# Nanobody variants against a DUF2442 domain-containing protein

The target was a bacterial DUF2442 domain-containing protein.

Target sequence: MYPRIKNVVPTDDYKLILTFTNDEVKVFDVTPYLNKGFFKQLKDESYFKSVKAFMDSIQWKNGQDFCPDVLYLDSKNKESTTNSFG

Starting nanobody, numbered sequentially along the chain: QVQLVESGGGLVQAGGSLRLSCAVSGRTSIIKGMGWFRQAPGKEREFVAGILLIGGRTYVADSAKGRFTISRDNAKNSVYLQMDSLKPEDTALYYCAAAKIAFSSGYYEEDIYDYWGQGTQVTVSS

This is the structural model for those sequences.
Amino acid sequence: MYPRIKNVVPTDDYKLILTFTNDEVKVFDVTPYLNKGFFKQLKDESYFKSVKAFMDSIQWKNGQDFCPDVLYLDSKNKESTTNSFG
Amino acid sequence: QVQLVESGGGLVQAGGSLRLSCAVSGRTSIIKGMGWFRQAPGKEREFVAGILLIGGRTYVADSAKGRFTISRDNAKNSVYLQMDSLKPEDTALYYCAAAKIAFSSGYYEEDIYDYWGQGTQVTVSS
């Protein structure tokens, strides 16, 4: 069983900074979802930023969520993110 | 870039079984989820079943729950729909679909899926 979501912090550029139960910090990119069905509502920045950690994963108030395994396996490790001086 | 080819459709008597296959070819590494949809004559296309290729979580429409099972074979890049206890109302053109995103909520919506097969006909006689 992969680690579960402990905390989520939304960014200004439609990414989610996720802290997992094993203390890993990963970044999940929501951008590919913004033109897809029920996820289109996430384009509203205020609504996107309303995301909450909930029941081992995340959820927005209108019911958008992600499978916690997807969040862990498709997110990138924060320390692997290269700054612009790279 | 991605092609989907369905097979396994046909004519079957009520109470019978069929197994549909969907072979995925091309740039298969970009596919994160698969689904089956169906369209009966005069009706809108509807979700039947879906599977996430990450973690293997499955979803089945209420009308098919307990009767249909979706599965995958990673080695063959294929997804299957086992259809048991078939009813005349299951008669439809069945489409395989593939998504570049790893859906969770919204798995039943057609615009989640980027690639579609041509469909395979299932006809259930009484």
């Amino acid at each position: 069983m992969y680690p579960r979501i402990k905390n989520v912090v939304p960014t200004d550029d439609y990414k989610l900074i996720l802290t997992f139960t094993n203390d890993e910090v990963k970044v999940f990119d929501v951008t590919p979802y913004l033109n897809k069905g029920f996820f289109k509502q996430l384009k509203d920045e205020s609504y996107f930023k309303s995301v909450k950690a909930f029941m081992d994963s995340i959820q927005w108030k209108n019911g958008q969520d992600f499978c916690p395994d997807v969040l862990y396996l498709d997110s990138k490790n924060k320390e692997s993110t290269t700054n612009s001086f790279g | 870039q991605v092609q989907l080819v369905e097979s396994g459709g046909g004519l079957v008597q009520a109470g019978g079984s069929l197994r549909l296959s969907c072979a995925v070819s091309g740039r298969t590494s970009i596919i994160k989820g698969m689904g089956w949809f169906r369209q009966a004559p005069g009706k809108e296309r509807e979700f039947v079943a879906g599977i996430l290729l990450i973690g293997g979580r499955t979803y089945v429409a209420d009308s098919a729950k307990g009767r249909f099972t979706i599965s995958r074979d990673n080695a063959k890049n294929s997804v299957y729909l086992q259809m048991d206890s078939l009813k005349p109302e299951d008669t439809a053109l069945y489409y395989c679909a593939a998504a570049k995103i790893a859906f969770s909520s919204g798995y039943y919506e057609e615009d989640i899926y980027d690639y579609w097969g041509q469909g395979t006909q299932v006809t259930v006689s009484s």

Every structure and outcome here was predicted by computer, and nothing was measured in the lab.

## 1. Ala102Ser, Ser104Gly, Glu110Asp

In the binder's CDR3, Ala102 lay against target Val70 and hydrogen-bonded through its backbone to Tyr33. Ser104 met target Phe66 and Cys67, while Glu110 had no lasting contact. Predicted affinity stood below that of the starting baseline. No reliable binding arrangement emerged; polar serine may have suited the hydrophobic Val70 poorly.

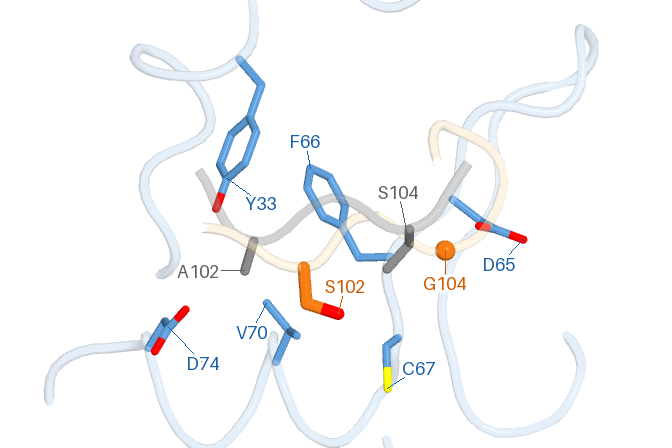
Ala102Ser and Ser104Gly near target Tyr33, Cys67 and Val70, with old side chains gray, new ones orange and target residues blue. Dashes in these pictures mark polar contacts in a single prediction; only those that persist from model to model count as bonds in the text.

## 2. Ser104Gly, Tyr107Arg, Ile112Glu, Tyr113Phe

Binder Ser104 hydrogen-bonded to the backbone of target Cys67, and Ile112 rested on target Lys36 and Phe39. Neither tyrosine had a steady contact. Modelled binding moved sharply upward, and this variant became the baseline.

Arg107 now lay against target Phe38, Glu112 hydrogen-bonded to the Phe38 backbone, and Gly104 grazed Phe39 and Asp65. Phe113 stayed uninvolved, while binder Arg57 reached target Cys67. Arginine pairs well with aromatic rings, and glycine may have let the loop resettle, but no change was tested alone.

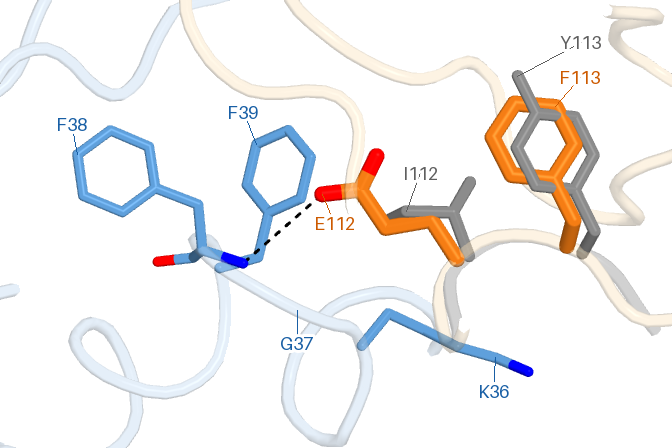
Ile112Glu and Tyr113Phe with target Lys36, Gly37, Phe38 and Phe39.

## 3. Arg57Thr, Gly104Pro, Ser105Ala, Glu112Gly

Binder Arg57, in CDR2, touched target Cys67. Gly104 sat beside Ser105, which hydrogen-bonded to target Asp65, and Glu112 contacted target Lys36 through Phe38. The changes greatly weakened predicted binding, leaving the placement uncertain. Losing the serine hydroxyl or stiffening the loop with proline could have been responsible.

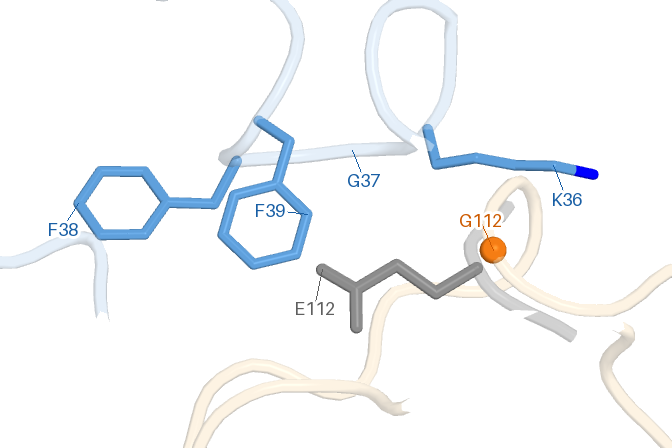
Glu112Gly beside target Lys36 through Phe39.

## 4. Ile54Leu, Arg57Tyr, Asp114Tyr

Binder Ile54 rested on target Val70, Leu73 and Asp74, Arg57 touched Cys67, and Asp114 formed a salt bridge with target Lys36. Against the baseline, the variant ranked far lower for predicted binding. It could not be docked dependably. Tyrosine could not replace the charge pairing with Lys36, which was one plausible cost.

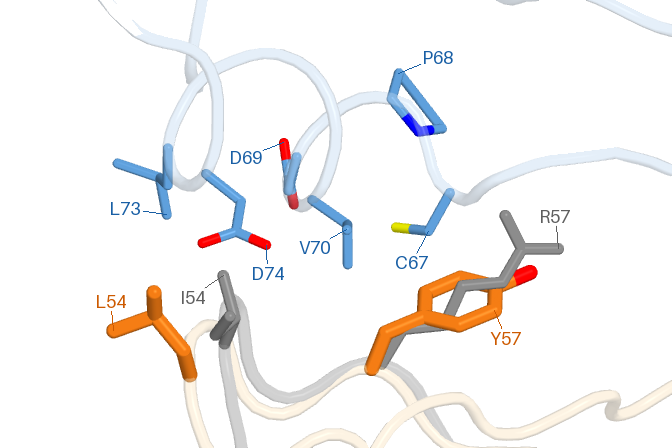
Ile54Leu and Arg57Tyr, overlaid on the baseline pose, near target Cys67, Val70 and Leu73.

## 5. Lys32Asn, Ser105Leu, Glu109Ser

Binder Lys32, in CDR1, formed a salt bridge with target Asp74. Ser105 bonded to target Asp65, and Glu109 lay against Gly37. The variant was computed to be strongly affinity-lowering, with no well-defined complex. Leucine probably fitted badly beside the charged Asp65, although the other changes also removed interface side chains.

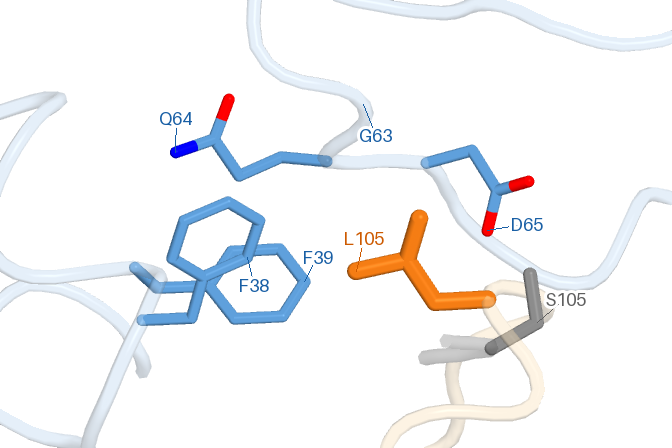
Ser105Leu near target Phe38, Gly63 and Asp65.

## 6. Lys32Leu, Ile54Thr, Ile101Leu, Gly104Pro

Binder Lys32 paired with target Asp74, and Ile54 covered Val70 and Leu73. Ile101 nestled among target Pro32, Tyr33, Lys36 and Phe39, while Gly104 made only glancing contact. Expected affinity came out far behind the baseline, and the binding mode was unresolved. Reshaping the isoleucines may have spoiled hydrophobic packing, or proline may have distorted CDR3.

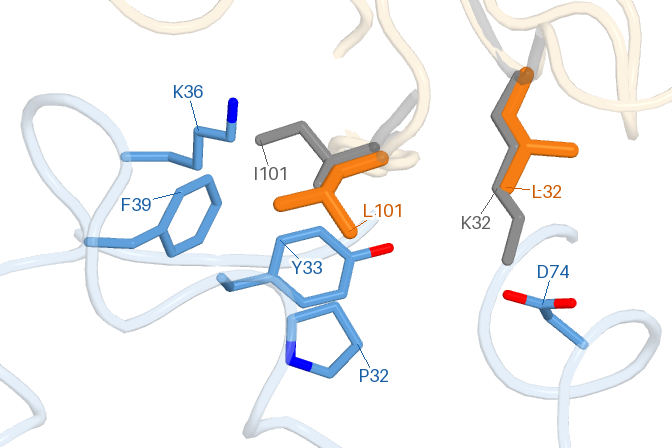
Ile101Leu and Lys32Leu, overlaid on the baseline pose, near target Tyr33, Phe39 and Asp74.

## 7. Ser105Lys, Arg107Tyr, Asp111Val

Binder Ser105 engaged target Asp65, and Arg107 engaged Phe38. Asp111 hydrogen-bonded to the target's Gly37 backbone and formed a salt bridge with Lys40. Predicted affinity stood well below the baseline, without a trustworthy structure. Valine could not reproduce the aspartate's polar bonds, and any attraction between Lys105 and target Asp65 was apparently insufficient to compensate.

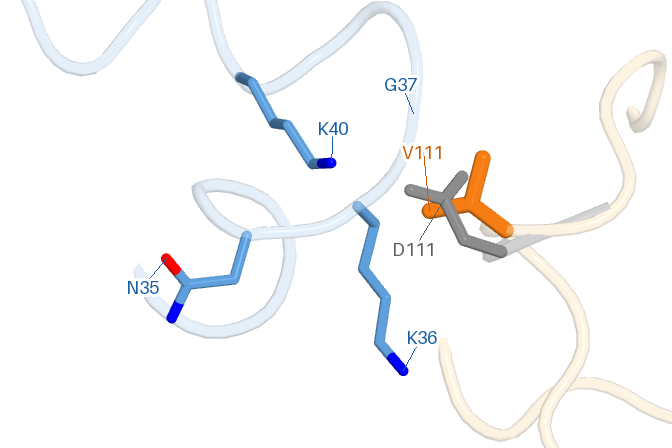
Asp111Val, overlaid on the baseline pose, near target Gly37 and Lys40.

## 8. Met34Val, Ala102Ser, Arg107Lys, Glu112Ile

Binder Met34, in CDR1, had no regular target contact. Ala102 met target Tyr33 and Val70, Arg107 met Phe38, and Glu112 lay along Lys36 and Gly37. Modelled binding moved steeply downward, and no convincing placement was found. Serine at 102 was again a suspect, as was the loss of arginine's flat guanidinium group.

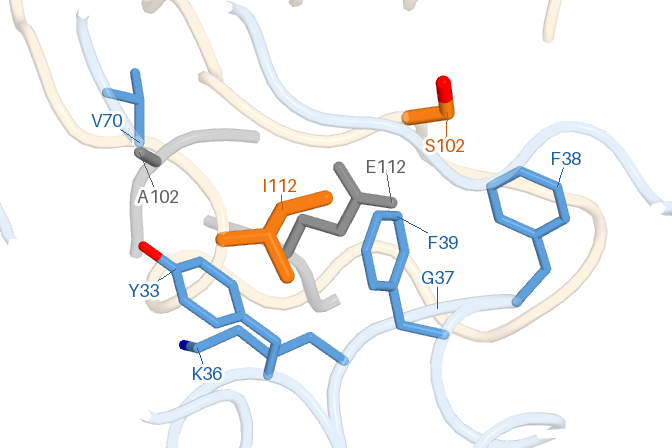
Glu112Ile and Ala102Ser near target Tyr33, Lys36, Phe38 and Val70.

## 9. Tyr59Leu, Ser105Gly, Arg107Lys

Binder Tyr59, in CDR2, brushed target Cys67, while Ser105 held Asp65 and Arg107 leaned on Phe38. The changes markedly weakened predicted binding.

Gly105 kept only the backbone bond to target Asp65, Lys107 scarcely reached Phe38, and Leu59 had no steady contact. Binder Ile54 and Arg57 also lost their packing on target Leu73 and Cys67. The interface seemed to loosen in both CDR2 and CDR3.

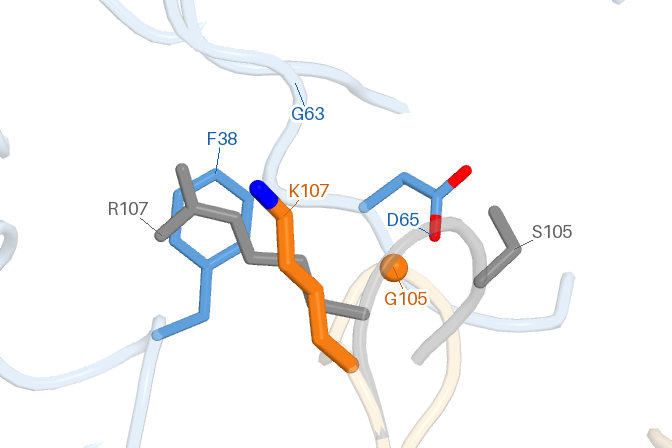
Ser105Gly and Arg107Lys near target Phe38, Gly63 and Asp65.

## 10. Ala102Pro, Gly104Ser, Arg107Gly, Glu110Asp

Binder Ala102 bonded through its backbone to target Tyr33, Gly104 skimmed Phe39 and Asp65, and Arg107 covered Phe38. Glu110 was unengaged. The variant ranked far lower than the baseline for computed binding, with no settled orientation. Proline lacks a backbone NH and may have disrupted the Tyr33 bond, while glycine offered Phe38 no side chain.

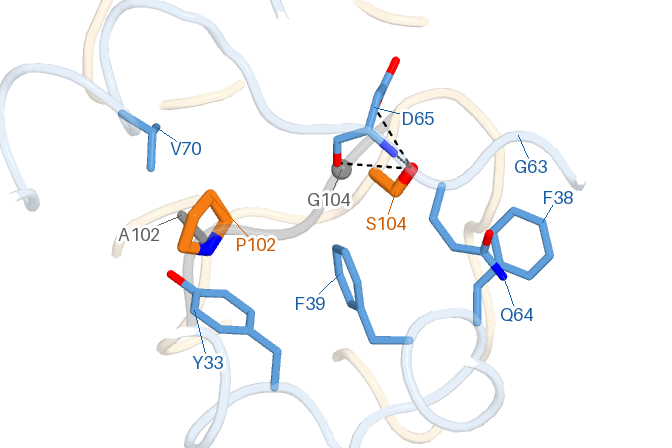
Ala102Pro and Gly104Ser near target Tyr33, Phe39, Asp65 and Val70.

## 11. Leu52Pro, Gly104Pro, Arg107Asp, Asp111Val

Binder Leu52, in CDR2, packed against target Cys67, and Gly104 lightly touched Phe39 and Asp65. Arg107 met target Phe38, and Asp111 paired with Lys40. The variant was predicted to be strongly affinity-lowering and gave no credible complex. The prolines may have strained both loops, and aspartate was an unlikely partner for an aromatic ring.

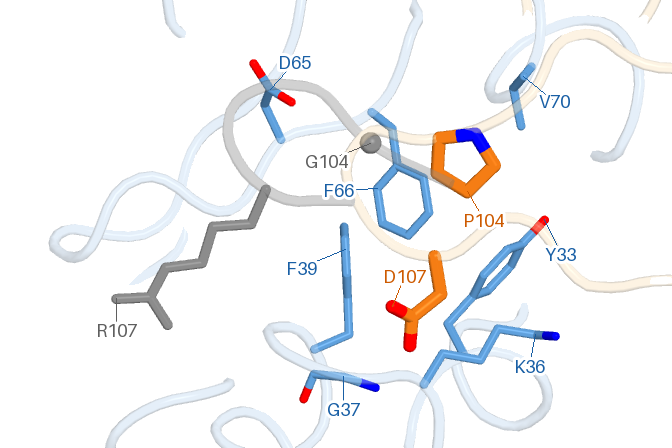
Gly104Pro and Arg107Asp with target Tyr33, Phe39 and Asp65.

## 12. Gly55Glu, Phe103Trp, Ser105Asn

Binder Gly55, in CDR2, grazed target Asp69 and Leu73. Phe103 grazed target Phe39, and Ser105 bonded to Asp65. Expected affinity came out far behind the baseline, and the docking was uncertain. Each replacement was larger, so crowding was plausible, and Glu55 may also have repelled target Asp69.

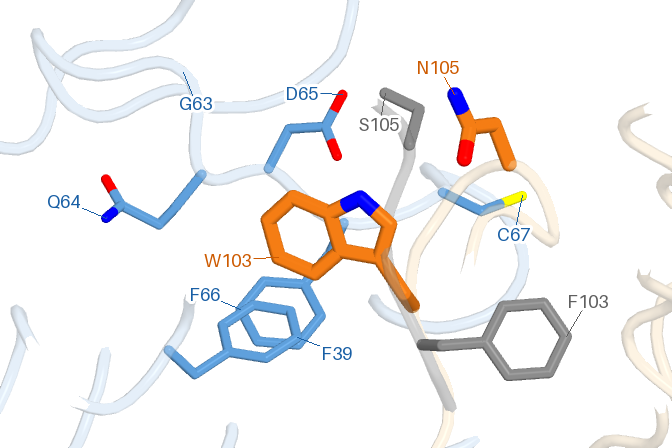
Phe103Trp and Ser105Asn, overlaid on the baseline pose, near target Phe39, Asp65 and Phe66.

## 13. Met34Val, Glu110Asp, Glu112Ile

Binder Met34 and Glu110 had no consistent target contacts. Glu112 lay on target Lys36 and Gly37 and bonded to the Phe38 backbone. Predicted affinity stood above the baseline, and all three changes were carried forward.

Ile112 kept the packing without the hydrogen bond, and Val34 and Asp110 remained uninvolved, so the contacts did not explain the gain. The result did shift suspicion toward Ala102Ser in variant 1, and toward that change or Arg107Lys in variant 8.

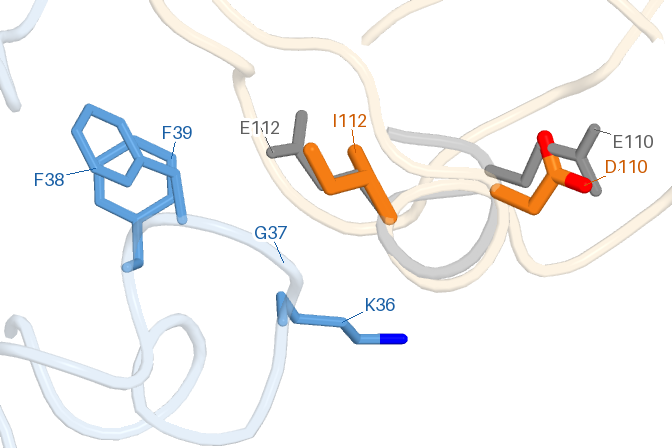
Glu112Ile and Glu110Asp with target Lys36 through Phe39.

## 14. Lys100Thr, Arg107Ile

In CDR3, binder Lys100 had no stable target contact, and Arg107 rested on target Phe38. Modelled binding moved sharply downward.

Ile107 still packed against target Phe38, Thr100 brushed Lys36, and binder Ile112 slipped off Gly37. These small shifts hardly accounted for the drop. Phe38 may have favored arginine's flat, charged group over plain hydrophobic bulk, but Lys100Thr could also have contributed.

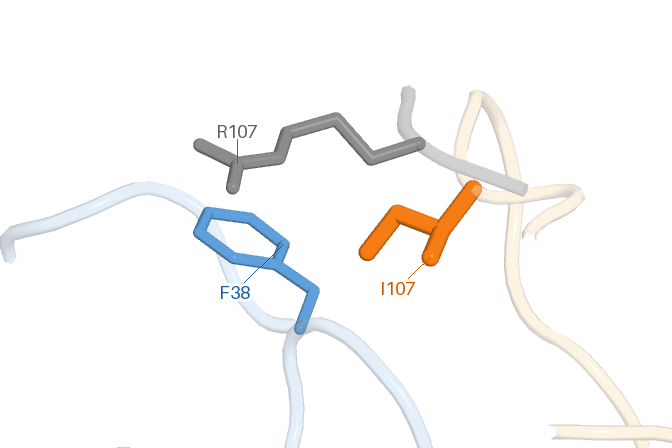
Arg107Ile beside target Phe38.

## 15. Leu52Phe, Ile54Ala, Arg57Ser, Glu109Ile

Binder Leu52 and Arg57 contacted target Cys67, and Ile54 covered Val70 and Leu73. Glu109 now lay on target Gly37 and Phe38, bonding to the latter's backbone. The changes greatly weakened predicted binding, and no arrangement was reliable. Shorter side chains at 54 and 57 probably reduced packing, and isoleucine at 109 had no polar group to offer.

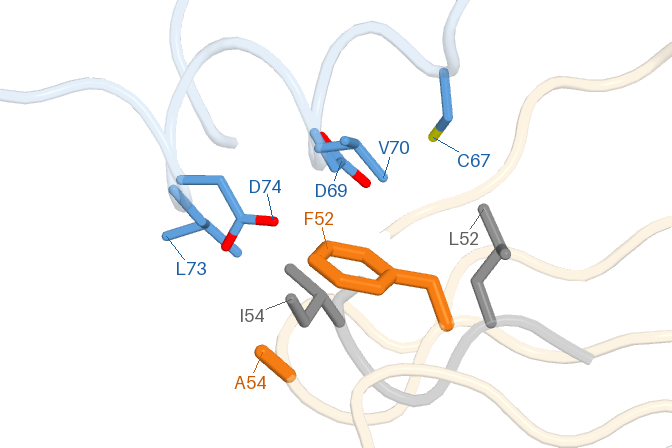
Leu52Phe and Ile54Ala near target Cys67, Val70 and Leu73.

## 16. Ile54Ser, Arg57His, Gly104Leu, Ile112Met

Binder Ile54 met target Val70 and Leu73, and Arg57 met Cys67. Gly104 skimmed target Phe39 and Asp65, while Ile112 rested on Lys36 and Gly37. The variant ranked far lower than the baseline for predicted binding, with its position unresolved. Serine likely suited the hydrophobic patch poorly, and leucine may not have fitted at 104.

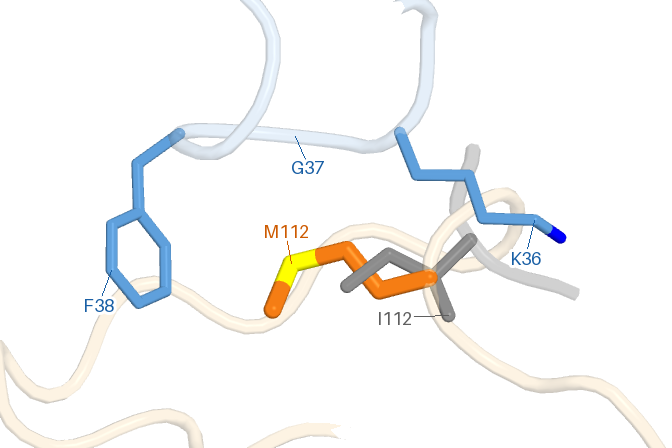
Ile112Met beside target Lys36, Gly37 and Phe38.

## 17. Ala102Tyr, Tyr108Ile

Binder Ala102 touched target Val70 and bonded through its backbone to Tyr33, while Tyr108 had no lasting contact. The variant was computed to be affinity-enhancing and became the baseline.

Tyr102 kept those interactions and extended to target Asp74, which lost its salt bridge with binder Lys32. Ile108 stayed uninvolved. The ring plausibly covered more of the target's helix, although an indirect effect of Tyr108Ile could not be excluded.

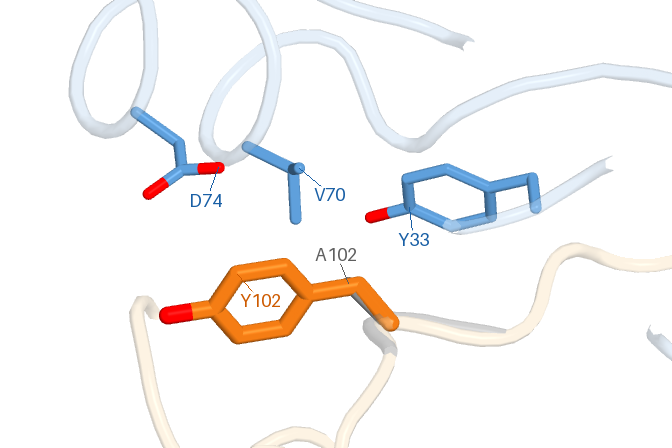
Ala102Tyr with target Tyr33, Val70 and Asp74.

## Final design

Variant 17 was the best overall, with a confidently modelled interface and far stronger predicted binding than the start. It carried Met34Val, Ala102Tyr, Ser104Gly, Tyr107Arg, Tyr108Ile, Glu110Asp and Tyr113Phe, with position 112 back to isoleucine.

Final sequence: QVQLVESGGGLVQAGGSLRLSCAVSGRTSIIKGVGWFRQAPGKEREFVAGILLIGGRTYVADSAKGRFTISRDNAKNSVYLQMDSLKPEDTALYYCAAAKIYFGSGRIEDDIFDYWGQGTQVTVSS

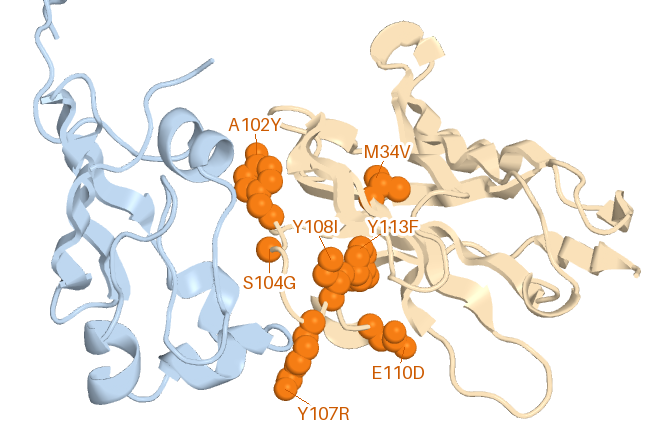
The final complex, with the target pale blue, the binder pale orange and side chains differing from the start as orange spheres.

## What the predictions favored

CDR3 carried most of the interface. The predictions favored hydrophobic Ile101 against target Pro32, Tyr33 and Phe39, and aromatic Tyr102 over Val70 and Asp74, with its backbone bonded to Tyr33. They also favored glycine at 104, a small hydroxyl side chain at 105 for target Asp65, and arginine at 107 against Phe38.

Along the target's Lys36 to Lys40 stretch, the preferred binder residues were mostly acidic: Glu109 at the Phe38 backbone, Asp111 at Lys40 and Asp114 at Lys36. Position 112 accepted isoleucine or glutamate. In CDR2, Leu52 and Arg57 packed against target Cys67, and hydrophobic Ile54 against Leu73.

The predictions argued against prolines at 52, 102 or 104, serine at 102, removing the acids at 109, 111 or 114, and replacing Ile54, Arg57, Ser105 or Arg107. Every variant combined changes, so these preferences for individual positions remained inferences.